Q: The target is 8-oxo-dGTP diphosphatase from Proteinivoraceae, possibly just one domain of it: MIEVCAAIIIHEGRILIAQRPEGDSLENMWEFPGGKIEEGETPEQSLRREILEELGIEIIVGDFFSENIHKYPDKEIRLRSYLCSVVDGQPTNEFHQKIIWVPVAGLAEYLFAPADIPFIRKLETFAIDVD

The starting design is an antibody Fv: VH: QVQLQQSGAELVKPGASVKLSCKASGYSFTHLNMYWVKQRPGQGLEWIGEIDPDTGETNFNEKFKSKATLTVDKSSSTAYMQLSSLTSEDSAVYYCTRDAPFQYWGQGTLVTVSA VL: DIQMTQSPASLSVSVGETVTITCRASENIGYLLAWYQQKQGKSPQLLVYAVTNLYDGVPSRFSGSGSGTQYSLKINSLQSEDFGSYYCQHSSSHTTTFGGGTKLEIK

Modelled complex:
Amino acid sequence: MIEVCAAIIIHEGRILIAQRPEGDSLENMWEFPGGKIEEGETPEQSLRREILEELGIEIIVGDFFSENIHKYPDKEIRLRSYLCSVVDGQPTNEFHQKIIWVPVAGLAEYLFAPADIPFIRKLETFAIDVD
Amino acid sequence: QVQLQQSGAELVKPGASVKLSCKASGYSFTHLNMYWVKQRPGQGLEWIGEIDPDTGETNFNEKFKSKATLTVDKSSSTAYMQLSSLTSEDSAVYYCTRDAPFQYWGQGTLVTVSA
Amino acid sequence: DIQMTQSPASLSVSVGETVTITCRASENIGYLLAWYQQKQGKSPQLLVYAVTNLYDGVPSRFSGSGSGTQYSLKINSLQSEDFGSYYCQHSSSHTTTFGGGTKLEIK
């Protein structure tokens, strides 16, 4: 079981999504940015580290959003997602093929990595409830 | 409602050039690469190349690098493919599609090269 | 570059049978494999991506499997609307390669 976290970064009514990089096992597919939790890290610590490395920004890691345990042919991952906000600045693309801000209604137009898909479905429900 | 609307069928003579269009709607045109795929009658699918609509950067299957030219018009959200020096081998249906794996495809444009 | 060898090239089967189509990559392609269905006169349609994940709206009688260089698409209890051509595809940020296709005909 590989422990992974994802940041659902919300800014001005939009969510940051990223296209997985060249050489990645799921390259070209879309994701919420994040990464593996390293030994001794909390999910919050992991997300702050990964987002700084990948996007050059600092985030506030807020509430736990959801978890998905996804089975790939040769591995199983536990992906935990957190609602996040930007402290300051604008993201720079240090890692992914592309990064874009999209409204929740636009998320369905992108083909996400399989482990991330349940979060899209829940965000659509969450956004309706918040409005 | 992502839509890729391709230009109509073309009947052209050998040695000529043709320019096919693919108009995108329902998403932000510059966010995703546009791909072009060839299918000869009764044959399989061949990837021709792709273009990044934001930068204009292209990437080609080597077979088509001297045959096809890819461009975009950001203001009309339209991708173009020009095929040059047409021969009977270029008679095919040509598809545009976006982002791989390919969720959305145009309806195809039939190009017929006939003397 | 990566070559995708798909088999069989054609297959004639009856409604209700189970079909397996295979695709072999010339090198390890990991999860970067998709399957498409193309009905006569229509554009291709995505069936499966990332080896095993059914695209929205695809019936559960379709399933994908495989790893490394060997991949399969299985159709359980074939329906009359399933005939047509099937293609595997590898796609990376640099190249896209289709298998040669499998024409599935209803006997």

Where do they meet?

A: The heavy chain lies against target W30, K98, I100 and E109 to L111. The light chain covers target E22 to M29, Y72 to K75, L111 and P114. Numbering is sequential along each chain; binder residues are marked heavy or light, and the rest are the target's. All structures and outcomes here are computed, not measured. Each step is compared with the parent, the best design so far.

Q: Light N53, in CDR-L2, rests on P114. What does light N53V do?

A: Predicted affinity is higher, so this becomes the parent. Valine keeps the contact, and light Y49 gains a hydrogen bond to the F112 backbone, though heavy H31 loses its hydrogen bonds. A nonpolar side chain probably suits the proline ring better than an amide.

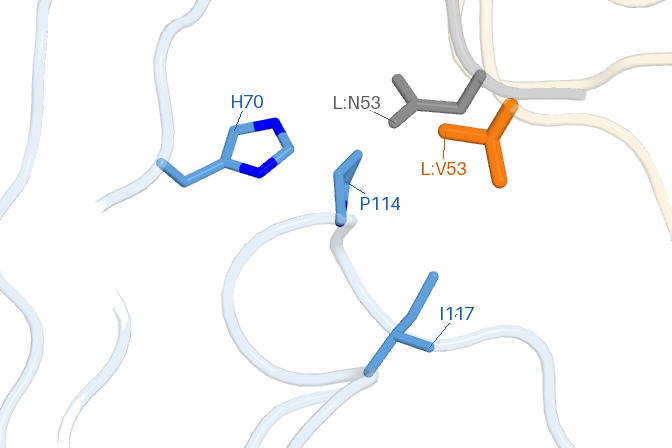
Light N53V near target P114 and I117, with the old side chain gray, the new one orange and target residues blue. Dashes in these pictures mark polar contacts in a single prediction; the text counts only contacts that most of the models share.

Q: Light Y31, in CDR-L1, lies against S25, L26, Y72 and P73 and hydrogen-bonds to D74. What about light Y31R?

A: The modelled interface deteriorates. Arginine keeps only L26 and Y72, suggesting that a flexible chain cannot replace the ring between these loops.

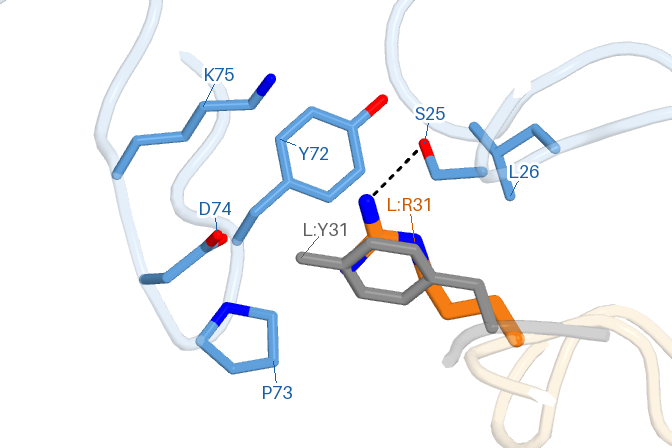
Light Y31R with target L26, Y72, P73 and D74.

Q: Heavy Y104 grazes A108 and E109, light A50 sits on M29 and P114, and light Y55 on L111. And heavy Y104M + light A50R + light Y55H?

A: This is a far poorer predicted binder, with no reliable placement on the target. Arginine may crowd the nonpolar spot that alanine fits, but no single edit can be blamed.

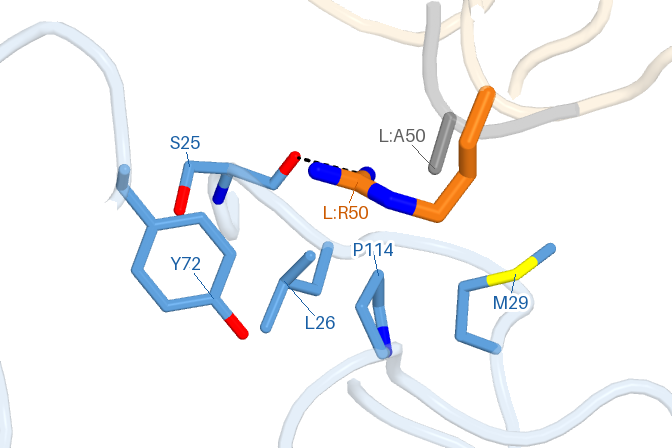
Light A50R with target M29 and P114.

Q: Heavy E57 and light G30 make no lasting contact, while light S93 touches E22 and hydrogen-bonds to E27. How does heavy E57K + light G30D + light S93N fare?

A: The modelled interface improves, and all three carry forward. Light D30 and light L32 now meet S25, and light Y31 forms a backbone hydrogen bond with it. Light N93 keeps only a backbone bond to E27, and heavy K57 stays clear. A closer fit around S25 may help, though the edits are not separated here.

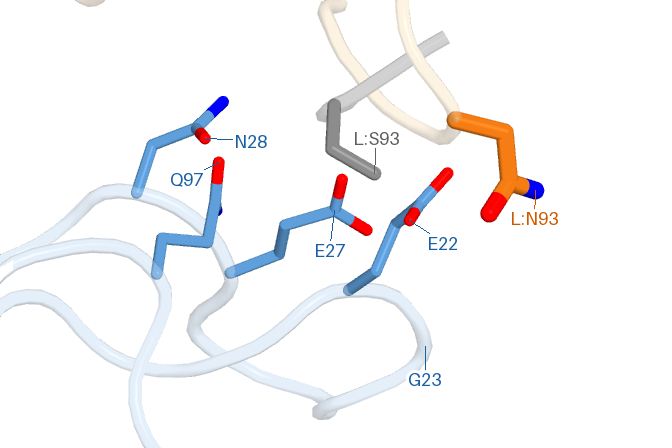
Light S93N with target E22 and E27.

Q: Light S91, in CDR-L3, just brushes N28. What comes of light S91A?

A: Predicted affinity is lower. Alanine brushes N28 too, and light N93 gains a hydrogen bond to Q97, so the contacts do not explain the loss.

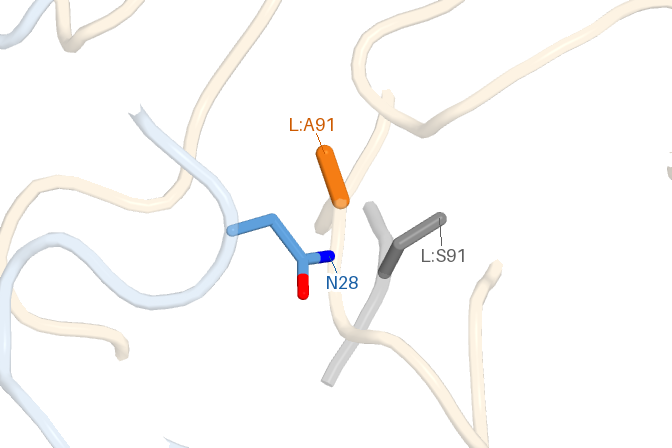
Light S91A beside target N28.

Q: Light Y55, in CDR-L2, leans on L111. What about light Y55I?

A: It is a better predicted binder and becomes the parent. Isoleucine hardly reaches L111, but light Y49 now lies against F112 and regains a hydrogen bond to its backbone. The smaller side chain may let this neighbor settle.

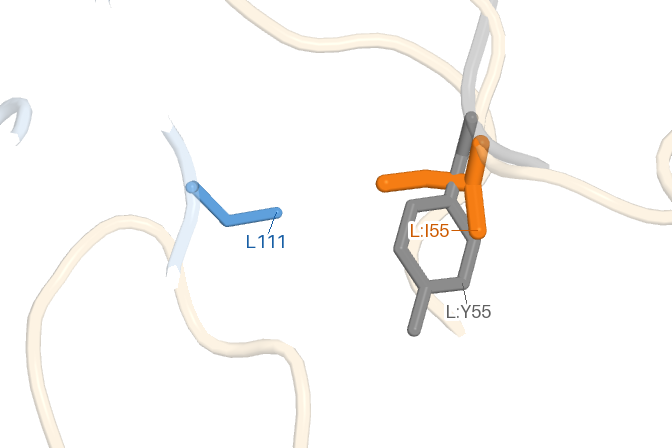
Light Y55I beside target L111.

Q: Heavy H31, in CDR-H1, rests on I100. And heavy H31Y?

A: Predicted affinity is about the same, so the parent stays. Tyrosine also rests on I100; either ring seems to serve.

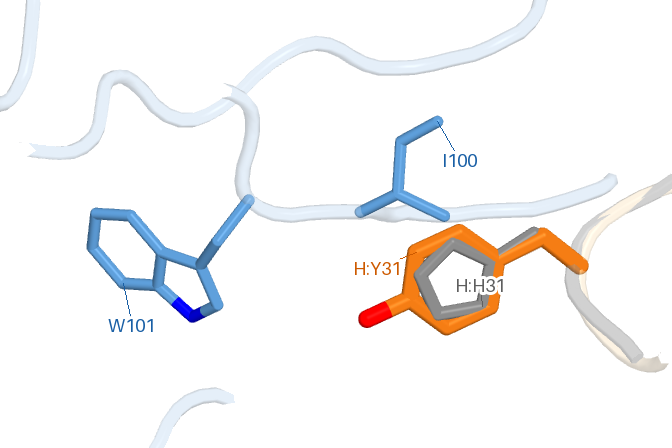
Heavy H31Y with target I100 and W101.

Q: Light N93 has a backbone hydrogen bond to E27. What does the reversion light N93S do?

A: The modelled interface holds level, and asparagine stays. Serine recovers the E22 contact and another bond to E27 without benefit. The earlier gain therefore probably came from heavy E57K, light G30D or both.

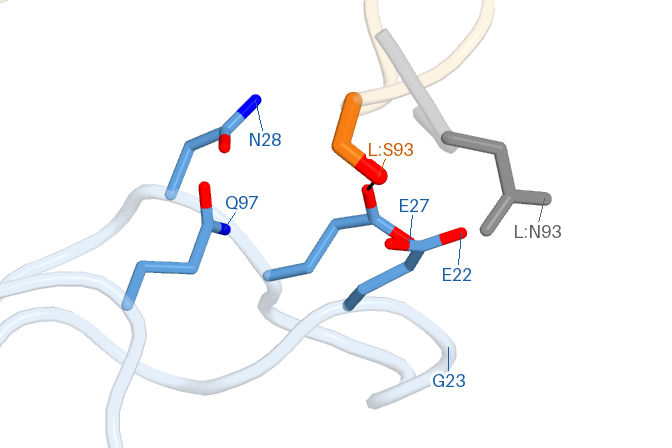
Light N93S with target E22 and E27.

Q: Light D30 touches S25. How about light D30R?

A: This is a poorer predicted binder, although arginine keeps S25 and adds a hydrogen bond to the G23 backbone. A short or acidic side chain may fit better, but the contacts do not show why.

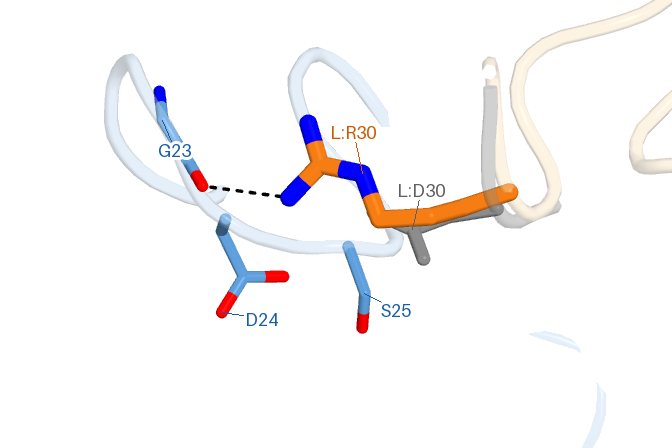
Light D30R with target G23, D24 and S25.

Q: Heavy H31 touches I100, heavy D52 forms a salt bridge with K98, and heavy Y104 now rests on E109. What of heavy H31F + heavy D52Q + heavy Y104F?

A: The modelled interface deteriorates. Both phenylalanines keep the old contacts, and heavy F31 adds a backbone bond to K98, but neutral glutamine loses hold of that lysine. The missing salt bridge is a plausible cause, though not isolated.

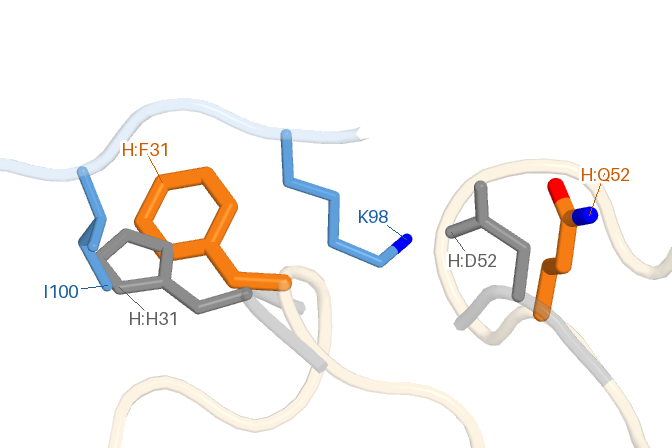
Heavy H31F + heavy D52Q with target K98 and I100.

Q: Heavy R98, at the base of CDR-H3, hydrogen-bonds to the E109 backbone. And heavy R98E?

A: Predicted affinity barely moves, and arginine stays. Glutamate makes no stable contact, but new hydrogen bonds elsewhere, to K98, Y110 and N28, may compensate.

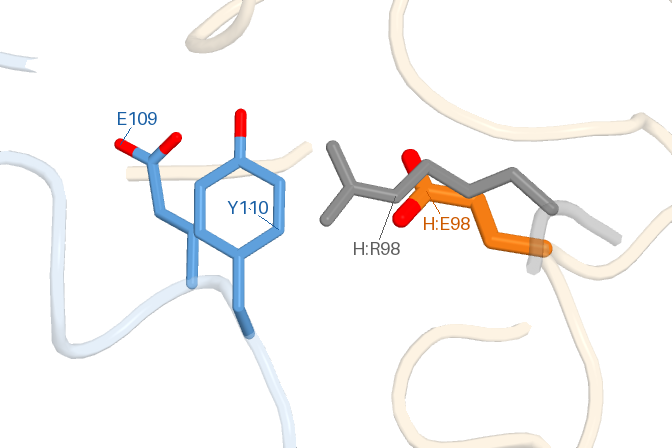
Heavy R98E with target E109 and Y110.

Q: Heavy L32, in CDR-H1, nestles against W30 and Y110. What does heavy L32F do?

A: Predicted affinity is lower. Phenylalanine touches both, but heavy V2 and heavy R98 lose E109. The larger ring probably displaces the heavy chain.

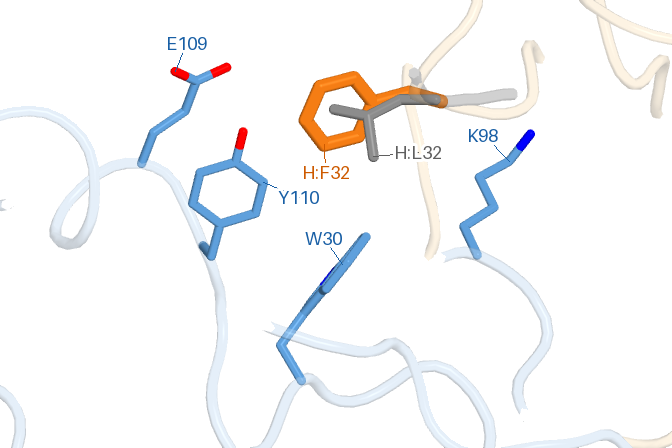
Heavy L32F with target W30, E109 and Y110.

Q: Heavy G26 skims E109. What about heavy G26A?

A: The modelled interface is essentially unchanged, and glycine stays. Alanine also only skims E109, so a methyl at this edge seems to matter little.

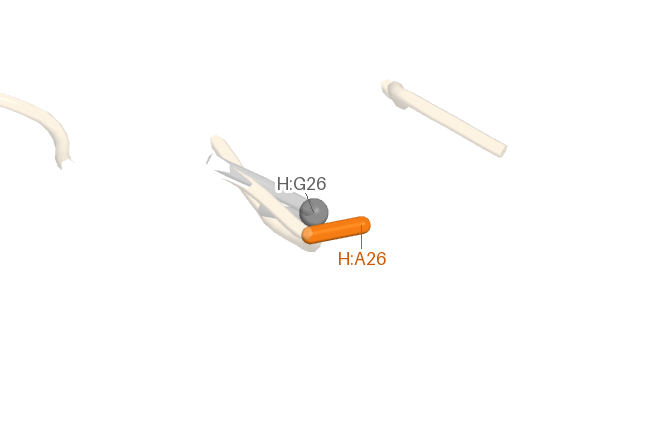
Heavy G26A, with no target residue close enough to be drawn.

Q: Back at heavy L32, against W30 and Y110, how does heavy L32W fare?

A: It is a far poorer predicted binder. Tryptophan keeps both neighbors, but despite new hydrogen bonds elsewhere, heavy D52 loses its salt bridge, heavy H31 loses I100 and heavy V2 loses E109. The penalty grows from phenylalanine to tryptophan, suggesting limited room.

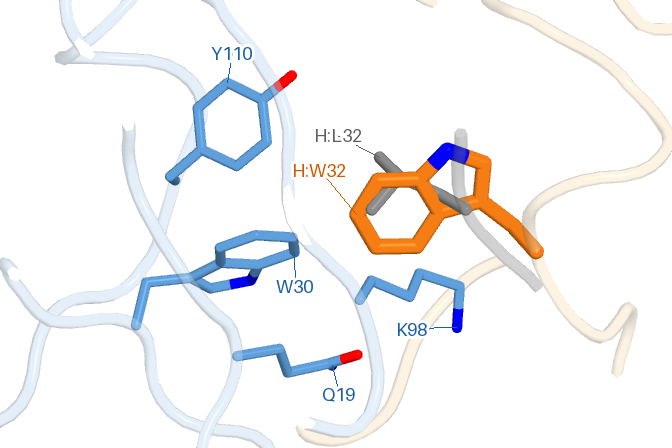
Heavy L32W with target W30, K98 and Y110.

Q: Light Y31 still spans S25, L26 and Y72 to D74. And light Y31N?

A: The modelled interface deteriorates. Asparagine scarcely reaches P73, and light D30 and light L32 lose S25. As with arginine, the likely cost is losing tyrosine's broad ring and its bond to D74.

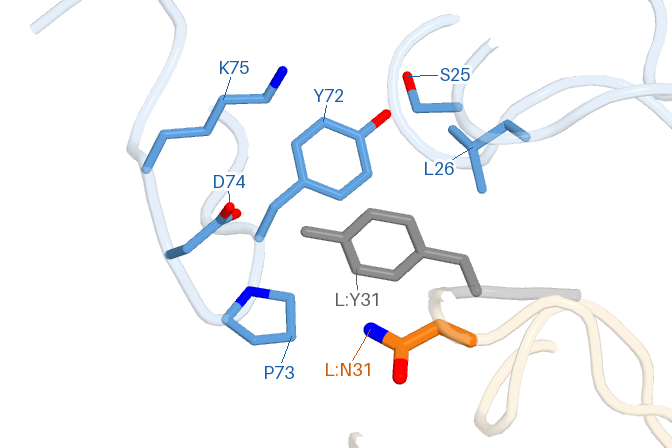
Light Y31N with target S25, L26, Y72, P73 and D74.

Q: Heavy D52, in CDR-H2, pairs with K98. What does heavy D52W do alone?

A: Predicted affinity is lower. Tryptophan only grazes the lysine, and new contacts elsewhere, including light N93 with E22, do not make up for it. Together with the glutamine variant, this suggests the negative charge matters.

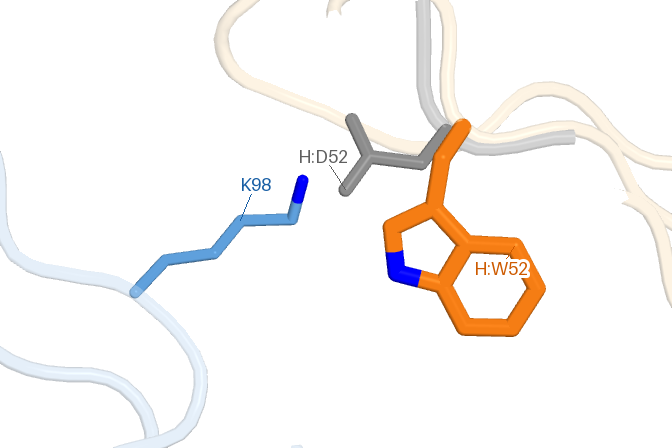
Heavy D52W beside target K98.

Q: Heavy A100, in CDR-H3, lightly touches N28. What about heavy A100P?

A: It is a comparable predicted binder, so the parent stays. Proline touches N28 just as lightly. Gains elsewhere at K98, M29 and E109 may be offset by heavy D99 losing its hydrogen bond to W30.

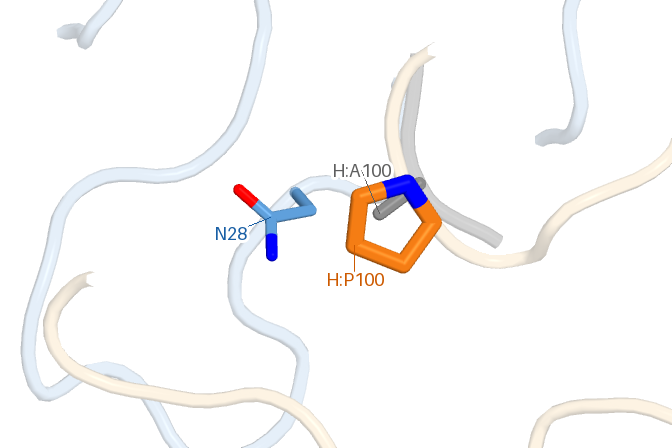
Heavy A100P beside target N28.

Q: Which design is best overall?

A: The one carrying heavy E57K + light G30D + light N53V + light Y55I + light S93N. It is a far better predicted binder than the start, with a confidently modelled interface.

Its sequence is: VH: QVQLQQSGAELVKPGASVKLSCKASGYSFTHLNMYWVKQRPGQGLEWIGEIDPDTGKTNFNEKFKSKATLTVDKSSSTAYMQLSSLTSEDSAVYYCTRDAPFQYWGQGTLVTVSA VL: DIQMTQSPASLSVSVGETVTITCRASENIDYLLAWYQQKQGKSPQLLVYAVTVLIDGVPSRFSGSGSGTQYSLKINSLQSEDFGSYYCQHSSNHTTTFGGGTKLEIK

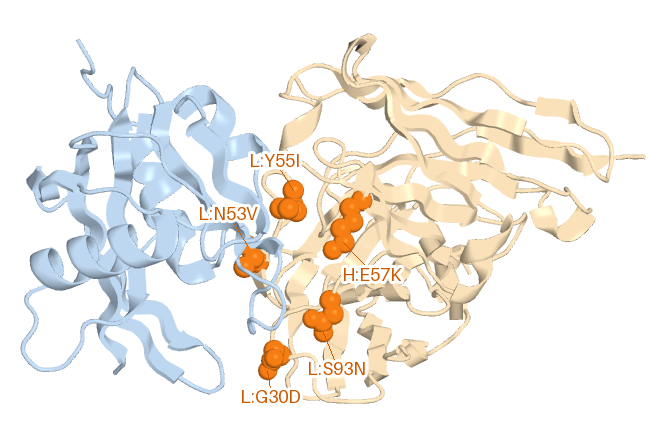
The final complex, with the target pale blue, the binder pale orange and side chains that differ from the start as orange spheres.

Q: What does this target want from a binder?

A: The predictions favor tyrosine at light 31, bridging the S25 and P73 loops, aspartate at heavy 52 for K98, and leucine at heavy 32 against W30 and Y110. Along L111 to I117 they favor aliphatic side chains, valine at light 53 and isoleucine at light 55, with light Y49 meeting F112. Aspartate at light 30 and serine at light 91 are preferred to the replacements tried, for unclear reasons. Heavy 26, 31, 98 and 100 and light 93 tolerate the changes tried.

They argue against large aromatics at heavy 32, losing the charge at heavy 52, arginine or asparagine at light 31, arginine at light 30 and, less certainly, arginine at light 50. An extra hydrogen bond alone does not ensure higher predicted affinity.